Researcher: The target is a DUF2087 domain-containing protein from Spirochaetota, possibly just one domain of it: MTFMENVENLKTIVNSDGIIIRWPKKKEEKRAVLEYLITKFEKGCKYSELEVNLIIKKWHSFGDHSLLRRELYDAFLMDRSPDCSEYWVHETE

The starting nanobody, numbered sequentially along its chain, is: EVQLLESGGGLVQAGDSLRLSCAASGRTSSIKITGWFRQAPGKEREFVAAIFLKIGIPYYADSVKGRFTISRDNAKNTVYLQMNSLKPEDTAIYYCAALLELGDEPNFGEGYFDYWGQGTQVTVSS

Structure prediction before any mutation:
């Protein structure tokens, strides 16, 4: 990962208030956004889907919390129960 | 079972501040949302503010935005309503309410709340 290239792009992705303002195209930038977003969740805490959606809505401005929730799960940053009744931060072994 | 006890009401002058408290007891871990409602004489009970206890995200009625702040202290099972810049039209009985089951959307109709306190009187003189 070329961190110096991503510093310039981060200014166009996360604003000075910490709000994610766009979903980037580059895989590395997508991962960085998701790693930033997961820090807004508490480890060891169980969340309903509504609670997850409300946190995501607080921290982004482009109106697509469903995308970000799915991306967190697909990136193995967030786990969920099979019926999606509970979500939690993925615990590393 | 959940019990809710409001405190902090009183008589104040317009422009003053008050802080209401709602102490919860019983099965407090089951509470998902704590809200404040108010009922002025001759009027229907209306939503004031609510907070999602786990995530700390607040919601406010338009009439109190910028003047009232809801907060929580989960260690004390207590929710607070800081009421600043009080007006005579804020005069009401203020009720604390607890909601135990989340739906798909944030809805604050009084019928969604499962437990209610007895209320505390706030009177704002001009």
């Amino acid at each position: 990962m070329t961190f110096m290239e991503n510093v310039e792009n981060l200014k166009t992705i996360v604003n000075s208030d910490g709000i994610i303002i766009r979903w980037p195209k580059k895989k590395e930038e997508k991962r960085a956004v998701l790693e930033y977003l997961i820090t807004k969740f508490e480890k060891g805490c169980k969340y309903s889907e509504l609670e997850v959606n409300l946190i995501i809505k607080k921290w982004h401005s482009f109106g697509d919390h469903s995308l970000l929730r799915r991306e967190l799960y697909d990136a193995f940053l967030m786990d969920r129960s099979p019926d999606c009744s509970e979500y939690w931060v993925h615990e590393t072994e | 079972e959940v019990q809710l006890l409001e405190s902090g009401g009183g008589l104040v002058q317009a422009g003053d501040s008050l802080r209401l408290s709602c102490a919860a007891s019983g099965r407090t871990s089951s509470i998902k949302i704590t809200g404040w409602f108010r009922q002025a004489p001759g009027k229907e009970r209306e939503f004031v503010a609510a907070i999602f206890l786990k995530i700390g995200i607040p919601y406010y009625a338009d009439s109190v935005k910028g003047r009232f702040t809801i907060s929580r202290d989960n260690a004390k099972n207590t929710v607070y309503l800081q009421m600043n810049s009080l007006k005579p039209e804020d005069t009401a009985i203020y009720y604390c309410a607890a909601l135990l089951e989340l739906g798909d959307e944030p809805n604050f109709g009084e019928g969604y709340f499962d437990y209610w306190g007895q209320g505390t009187q706030v009177t704002v003189s001009s």

Where does it sit?

Modeller: On a target helix carrying Leu50, Glu51, Leu54 and Ile55, and on the neighbouring loop from Cys45 to Tyr47. The nanobody's CDR2 loop supplies most contacts, helped by CDR3. All structures and outcomes here are computed predictions, with nothing measured in a lab.

Researcher: The first trial puts aspartate in place of Lys54 in CDR2 and serine in place of Leu102 in CDR3. Both touch the target's Glu51, the lysine through a salt bridge. Lys54 also lies against the target's Cys45 and Tyr47 and hydrogen-bonds to its Lys46 backbone.

Modeller: Binding is predicted to diminish sharply, and no reliable pose emerges. Aspartate probably repels Glu51, though losing the leucine may also matter.

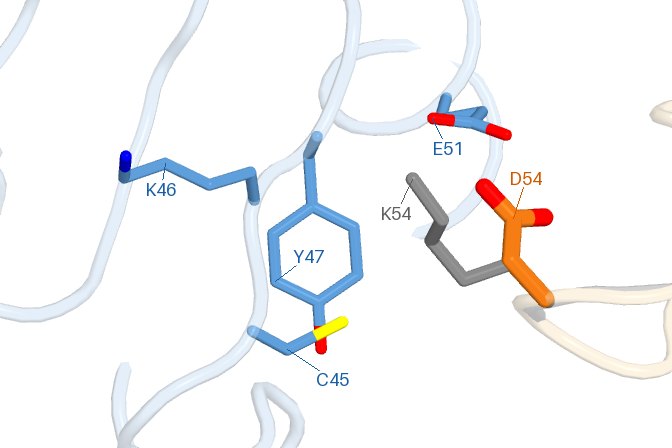
Aspartate in place of Lys54, overlaid on the earlier pose near target Lys46 and Glu51, with the old side chain gray, the new orange and target residues blue. In every panel, a dashed line is a polar contact in that particular model; some don't hold up in repeat predictions, and the text doesn't count them.

Researcher: What about serine in place of Gly103, a CDR3 residue that grazes the target's Leu50?

Modeller: That is predicted to diminish binding. Serine still grazes Leu50, but contacts shift elsewhere: the binder's Ile55 loses target Glu51 and Leu54, while its Asp104 gains a backbone hydrogen bond with target Lys57. The rearrangement may be the cost.

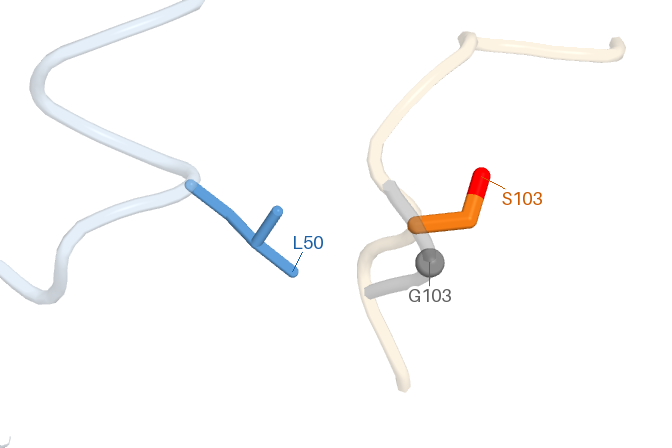
Serine in place of Gly103 near target Leu50, with the old binder overlaid on the new pose.

Researcher: And arginine in place of both Lys54 and Ile55? That CDR2 isoleucine nestles against the target's Tyr47, Glu51, Leu54 and Ile55.

Modeller: The pair is predicted to diminish binding greatly, leaving no dependable pose. A long, charged side chain likely suits the isoleucine's largely hydrophobic patch poorly.

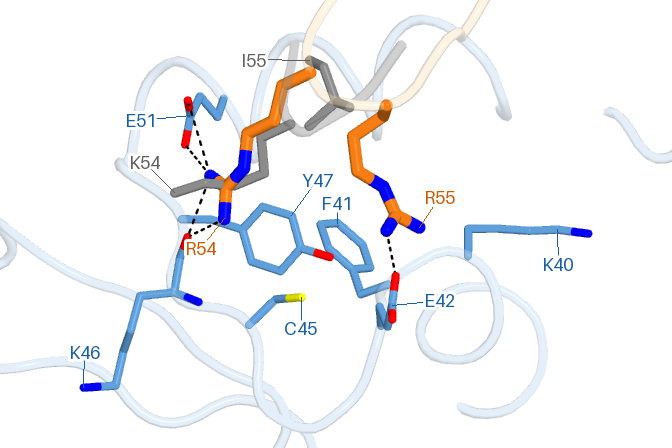
Arginine in place of Lys54 and Ile55, near target Lys46, Tyr47 and Glu51.

Researcher: Suppose arginine in place of Ile55 comes with serine in place of Pro106, which brushes target Leu50 from CDR3?

Modeller: Again binding is predicted to diminish steeply, with the pose uncertain. Arg55 is the shared suspect, although neither trial isolates it.

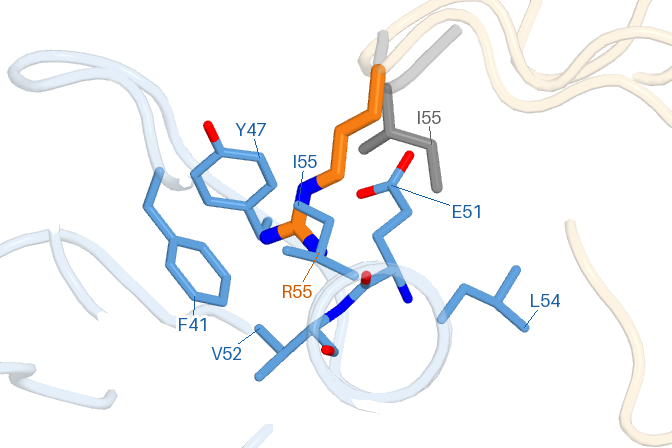
Arginine in place of Ile55, overlaid on the earlier pose near target Tyr47, Leu54 and Ile55.

Researcher: Next come leucine in place of Ile33 in CDR1 and asparagine in place of Asp114 in CDR3. Neither original has a lasting target contact.

Modeller: Together they are predicted to boost binding, and both enter the baseline, the best design so far. Neither new residue engages the target, so contacts don't explain the gain.

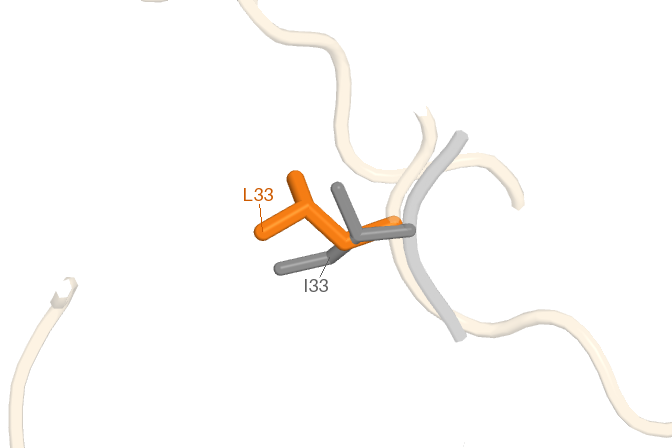
Leucine in place of Ile33, with no target residue close enough to draw.

Researcher: Histidine in place of Glu101, another CDR3 residue without a steady contact?

Modeller: Predicted binding is essentially unchanged, so the baseline stays. Histidine also holds no contact, which probably explains the indifference.

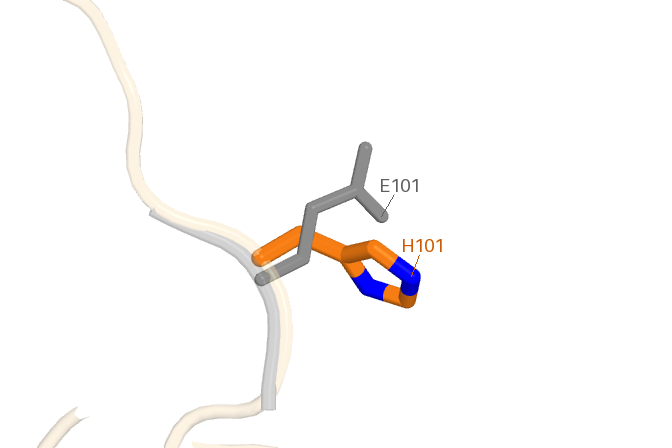
Histidine in place of Glu101, with no target residue within drawing range.

Researcher: Now tryptophan in place of Pro58 in CDR2, with threonine in place of Leu100 in CDR3. Neither original touches the target consistently.

Modeller: These edits are predicted to boost binding and are carried forward. Trp58 rests against target Lys58 and makes a backbone hydrogen bond with it, while Thr100 stays out of contact. The binder's Tyr59 also reaches Lys58, and target Lys57 gains a backbone hydrogen bond with Asp104 and a salt bridge with Glu105. The binder's Lys54 loses its packing on the target loop, and Leu102 leaves Glu51. Unlike proline, tryptophan has a backbone NH to donate, which may help, but the edits' contributions can't be separated.

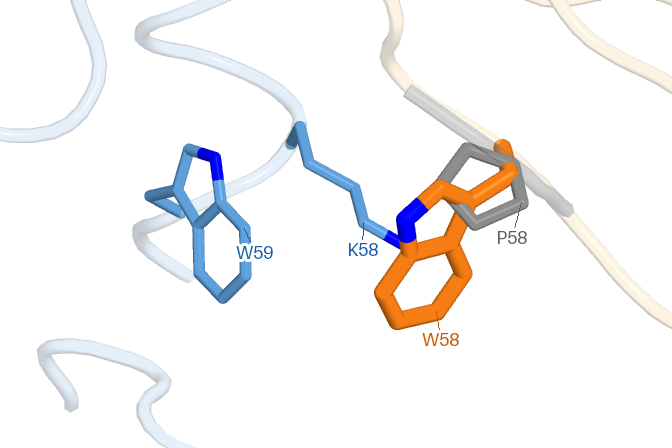
Tryptophan in place of Pro58 beside target Lys58 and Trp59, with the old binder overlaid on the new pose.

Researcher: The binder's Leu102 now lies against target Leu50. What does methionine in place of Leu102 do?

Modeller: It is predicted to diminish binding. Methionine reaches both Leu50 and Leu54, but the binder's Ile57 loses Leu54 and its Tyr59 loses Lys58. The longer side chain may nudge CDR2 off the helix.

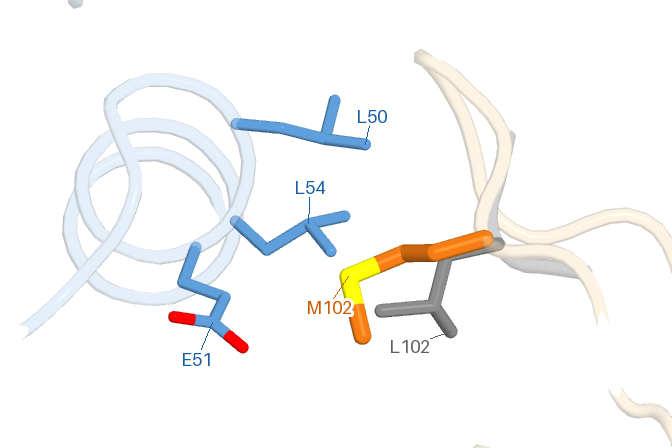
Methionine in place of Leu102, near target Leu50, Glu51 and Leu54.

Researcher: On this baseline, what about histidine in place of Glu101 plus serine in place of Gly103? The glutamate remains uninvolved, and the glycine skims target Leu50 and Leu54.

Modeller: Little changes in predicted binding, and neither is kept. Histidine makes no steady contact, and serine skims the same leucines.

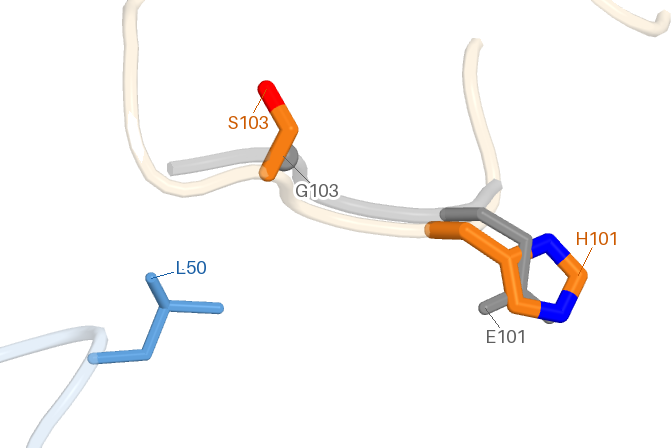
Histidine in place of Glu101 and serine in place of Gly103, with target Leu50.

Researcher: Valine in place of Lys54? The lysine still has its salt bridge and packing with target Glu51, and its hydrogen bond to the Lys46 backbone.

Modeller: The edit is predicted to diminish binding. Valine only brushes Glu51. Short and uncharged, it supplies neither polar interaction, which likely accounts for the drop.

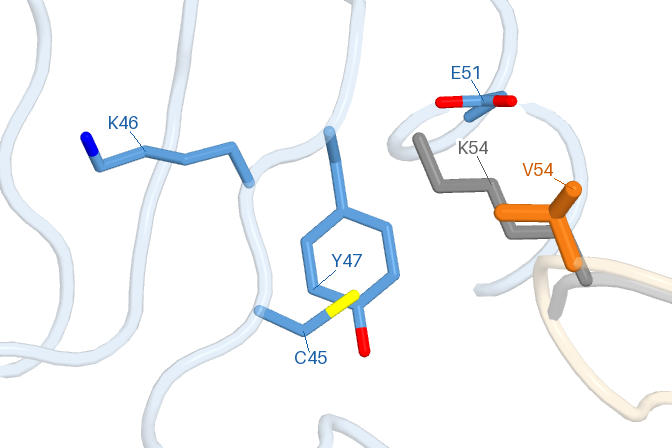
Valine in place of Lys54, near target Lys46 and Glu51.

Researcher: Then arginine in place of Lys54, together with tryptophan in place of Phe52, which leans on target Leu54 from CDR2?

Modeller: Here binding is predicted to diminish substantially. Arginine keeps both polar interactions but loses the packing on Glu51, and tryptophan still meets Leu54. Meanwhile the binder's Ile57 leaves Leu54 and its Tyr59 leaves Lys58. Extra bulk at either position may unseat the loop.

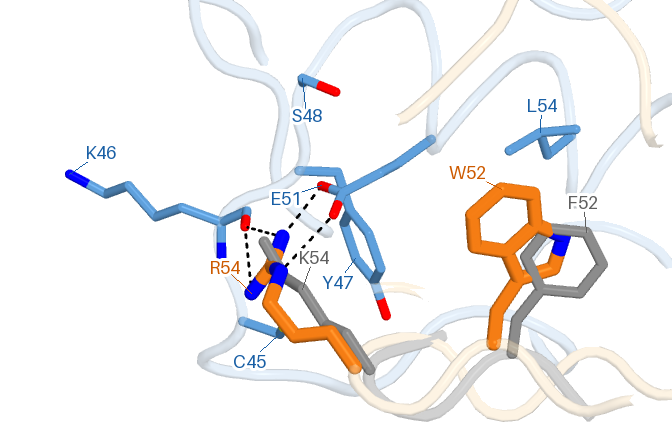
Tryptophan in place of Phe52 and arginine in place of Lys54, near target Lys46, Glu51 and Leu54.

Researcher: Serine in place of Asp104, and leucine in place of Pro106? The aspartate has that backbone hydrogen bond with target Lys57, and the proline grazes target Leu54.

Modeller: They are predicted to diminish binding markedly. Both replacements merely brush Leu50. The Lys57 hydrogen bond and salt bridge vanish, as do Trp58's hydrogen bond and Tyr59's contact with target Lys58. The binder's Lys54 regains Tyr47 and its Leu102 regains Glu51, suggesting a slide toward the starting pose.

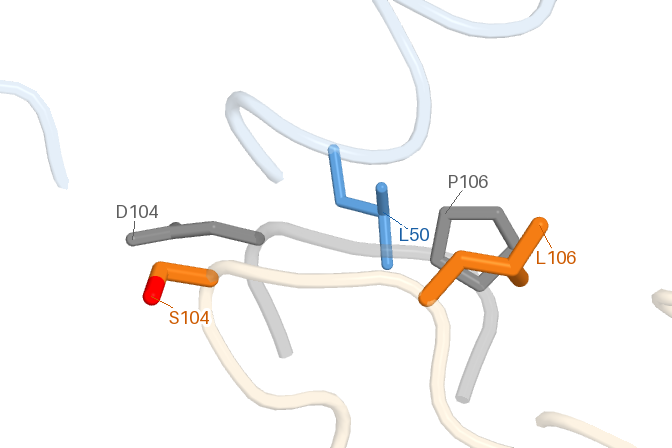
Serine in place of Asp104 and leucine in place of Pro106 near target Leu50, with the old binder overlaid on the new pose.

Researcher: What of methionine in place of Asp104, with asparagine in place of Tyr59, the CDR2 residue resting on target Lys58?

Modeller: This too is predicted to diminish binding greatly. Asparagine holds no contact, methionine only grazes Leu50, and the binder's Ile57 loses Leu54. Weakening the hold on both target lysines probably loosens the interface.

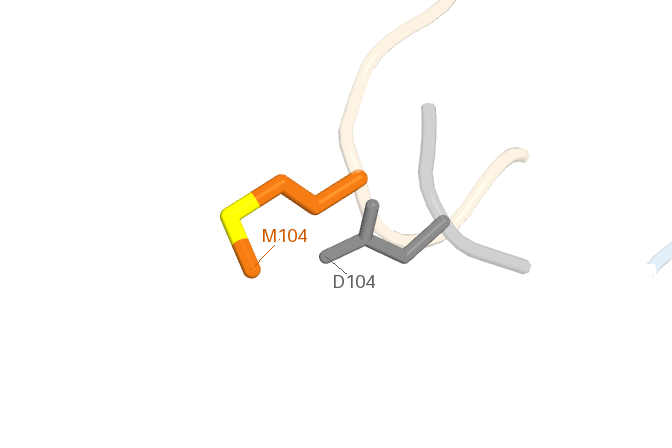
Methionine in place of Asp104, with the old binder overlaid on the new pose and no target residue close enough to draw.

Researcher: And at those same positions, phenylalanine in place of Tyr59 and glycine in place of Asp104?

Modeller: Binding is again predicted to diminish heavily. Phenylalanine just brushes Leu54 and glycine Leu50. The binder's Trp58 loses its hydrogen bond, and its Ile57 leaves Leu54. Although the Asp104 bond involves backbone, the side chain may position the loop for it. Every Asp104 edit has a partner, so that remains an inference.

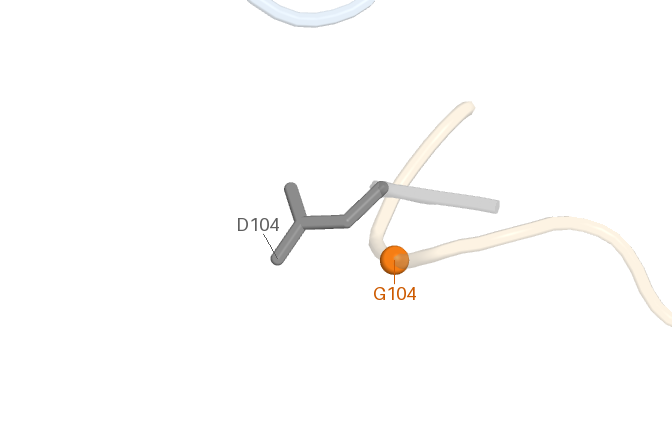
Glycine in place of Asp104, with the old binder overlaid on the new pose and no target residue in drawing range.

Researcher: Consider tryptophan in place of Leu102, against target Leu50, and isoleucine in place of Glu105, which lies along target Lys57 and forms the salt bridge.

Modeller: The combination is predicted to diminish binding severely. Tryptophan covers Leu50 and Leu54, but isoleucine only skims Leu54. The binder's Asp104 loses its hydrogen bond, and its Ile57 and Tyr59 lose the same contacts as with Met102. Crowding and the missing charge may both contribute.

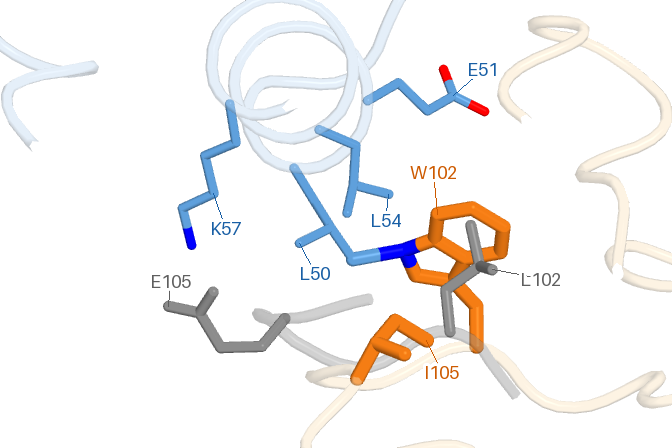
Tryptophan in place of Leu102 and isoleucine in place of Glu105, near target Leu50, Leu54 and Lys57.

Researcher: How does serine in place of Gly103, beside the target's two leucines, fare alone on this baseline?

Modeller: Predicted binding holds about level, and glycine stays. Serine makes the same glancing contacts. Its cost in the starting design apparently depends on context.

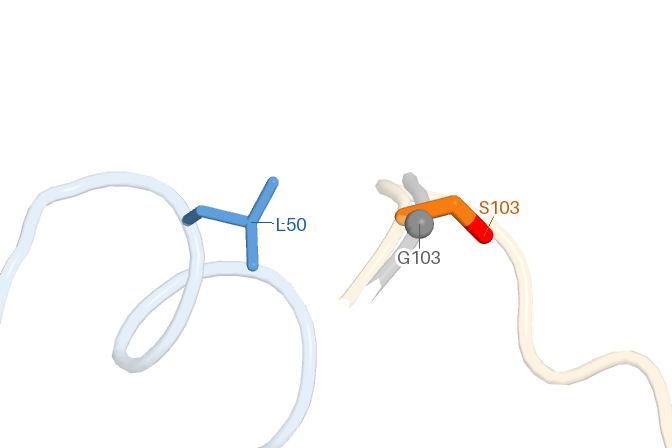
Serine in place of Gly103, near target Leu50.

Researcher: In CDR2, leucine in place of Ile55 and threonine in place of Ile57? The former touches target Tyr47, Glu51, Leu54 and Ile55, the latter target Leu54, Ile55 and Lys58.

Modeller: No real change in binding is predicted, so the baseline stands. Leucine keeps all its position's partners, while the smaller, more polar threonine loses Leu54.

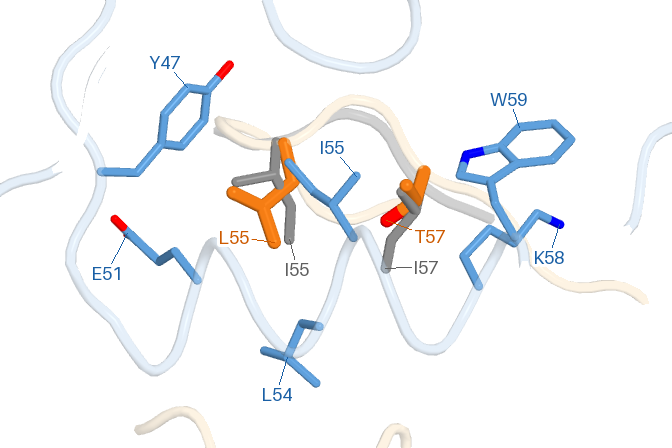
Leucine in place of Ile55 and threonine in place of Ile57, near target Tyr47, Leu54, Ile55 and Lys58.

Researcher: And leucine in place of Ile55 by itself, on that same patch?

Modeller: It is predicted to boost binding and joins the baseline. Its partners are unchanged, so leucine's different branching may simply fit better. This suggests Thr57 cancels the benefit in the previous trial.

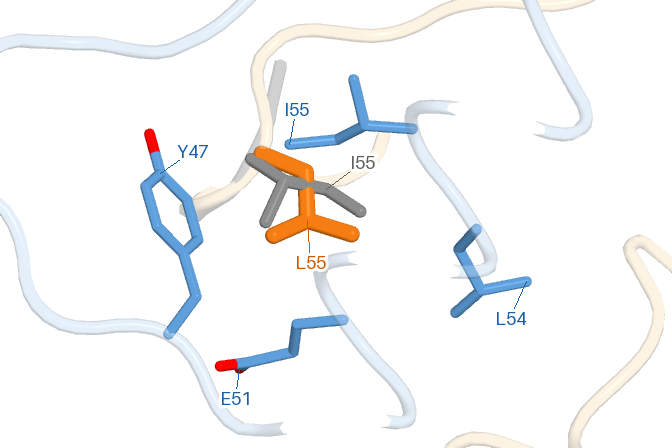
Leucine in place of Ile55, among target Tyr47, Glu51, Leu54 and Ile55.

Researcher: Which design is best overall?

Modeller: That one, carrying Leu33, Leu55, Trp58, Thr100 and Asn114. It has a confidently modelled interface and is predicted to bind far better than the start: EVQLLESGGGLVQAGDSLRLSCAASGRTSSIKLTGWFRQAPGKEREFVAAIFLKLGIWYYADSVKGRFTISRDNAKNTVYLQMNSLKPEDTAIYYCAALTELGDEPNFGEGYFNYWGQGTQVTVSS

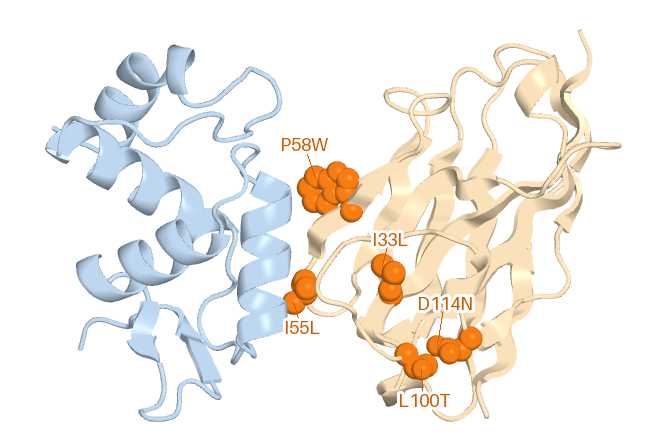
The final complex, with the target pale blue, the binder pale orange and side chains differing from the start as orange spheres.

Researcher: So what does this target want?

Modeller: The predictions favor moderately sized hydrophobic residues along its helix: the binder's Leu55 by Tyr47 and Leu54, Ile57 by Leu54 and Ile55, and Leu102 on Leu50 and Leu54. Polar anchors flank them. On one side, the binder's Lys54 pairs with Glu51 and the Lys46 backbone. On the other, its acidic Asp104 and Glu105 engage Lys57, while its aromatic Trp58 and Tyr59 meet Lys58, with Trp58 also resting on target Trp59.

They argue against replacing the binder's Lys54 or lengthening its Leu102. Less certainly, since those edits come in pairs, they disfavor arginine at binder position 55, more bulk at 52, and changes to Tyr59, Asp104 or Glu105.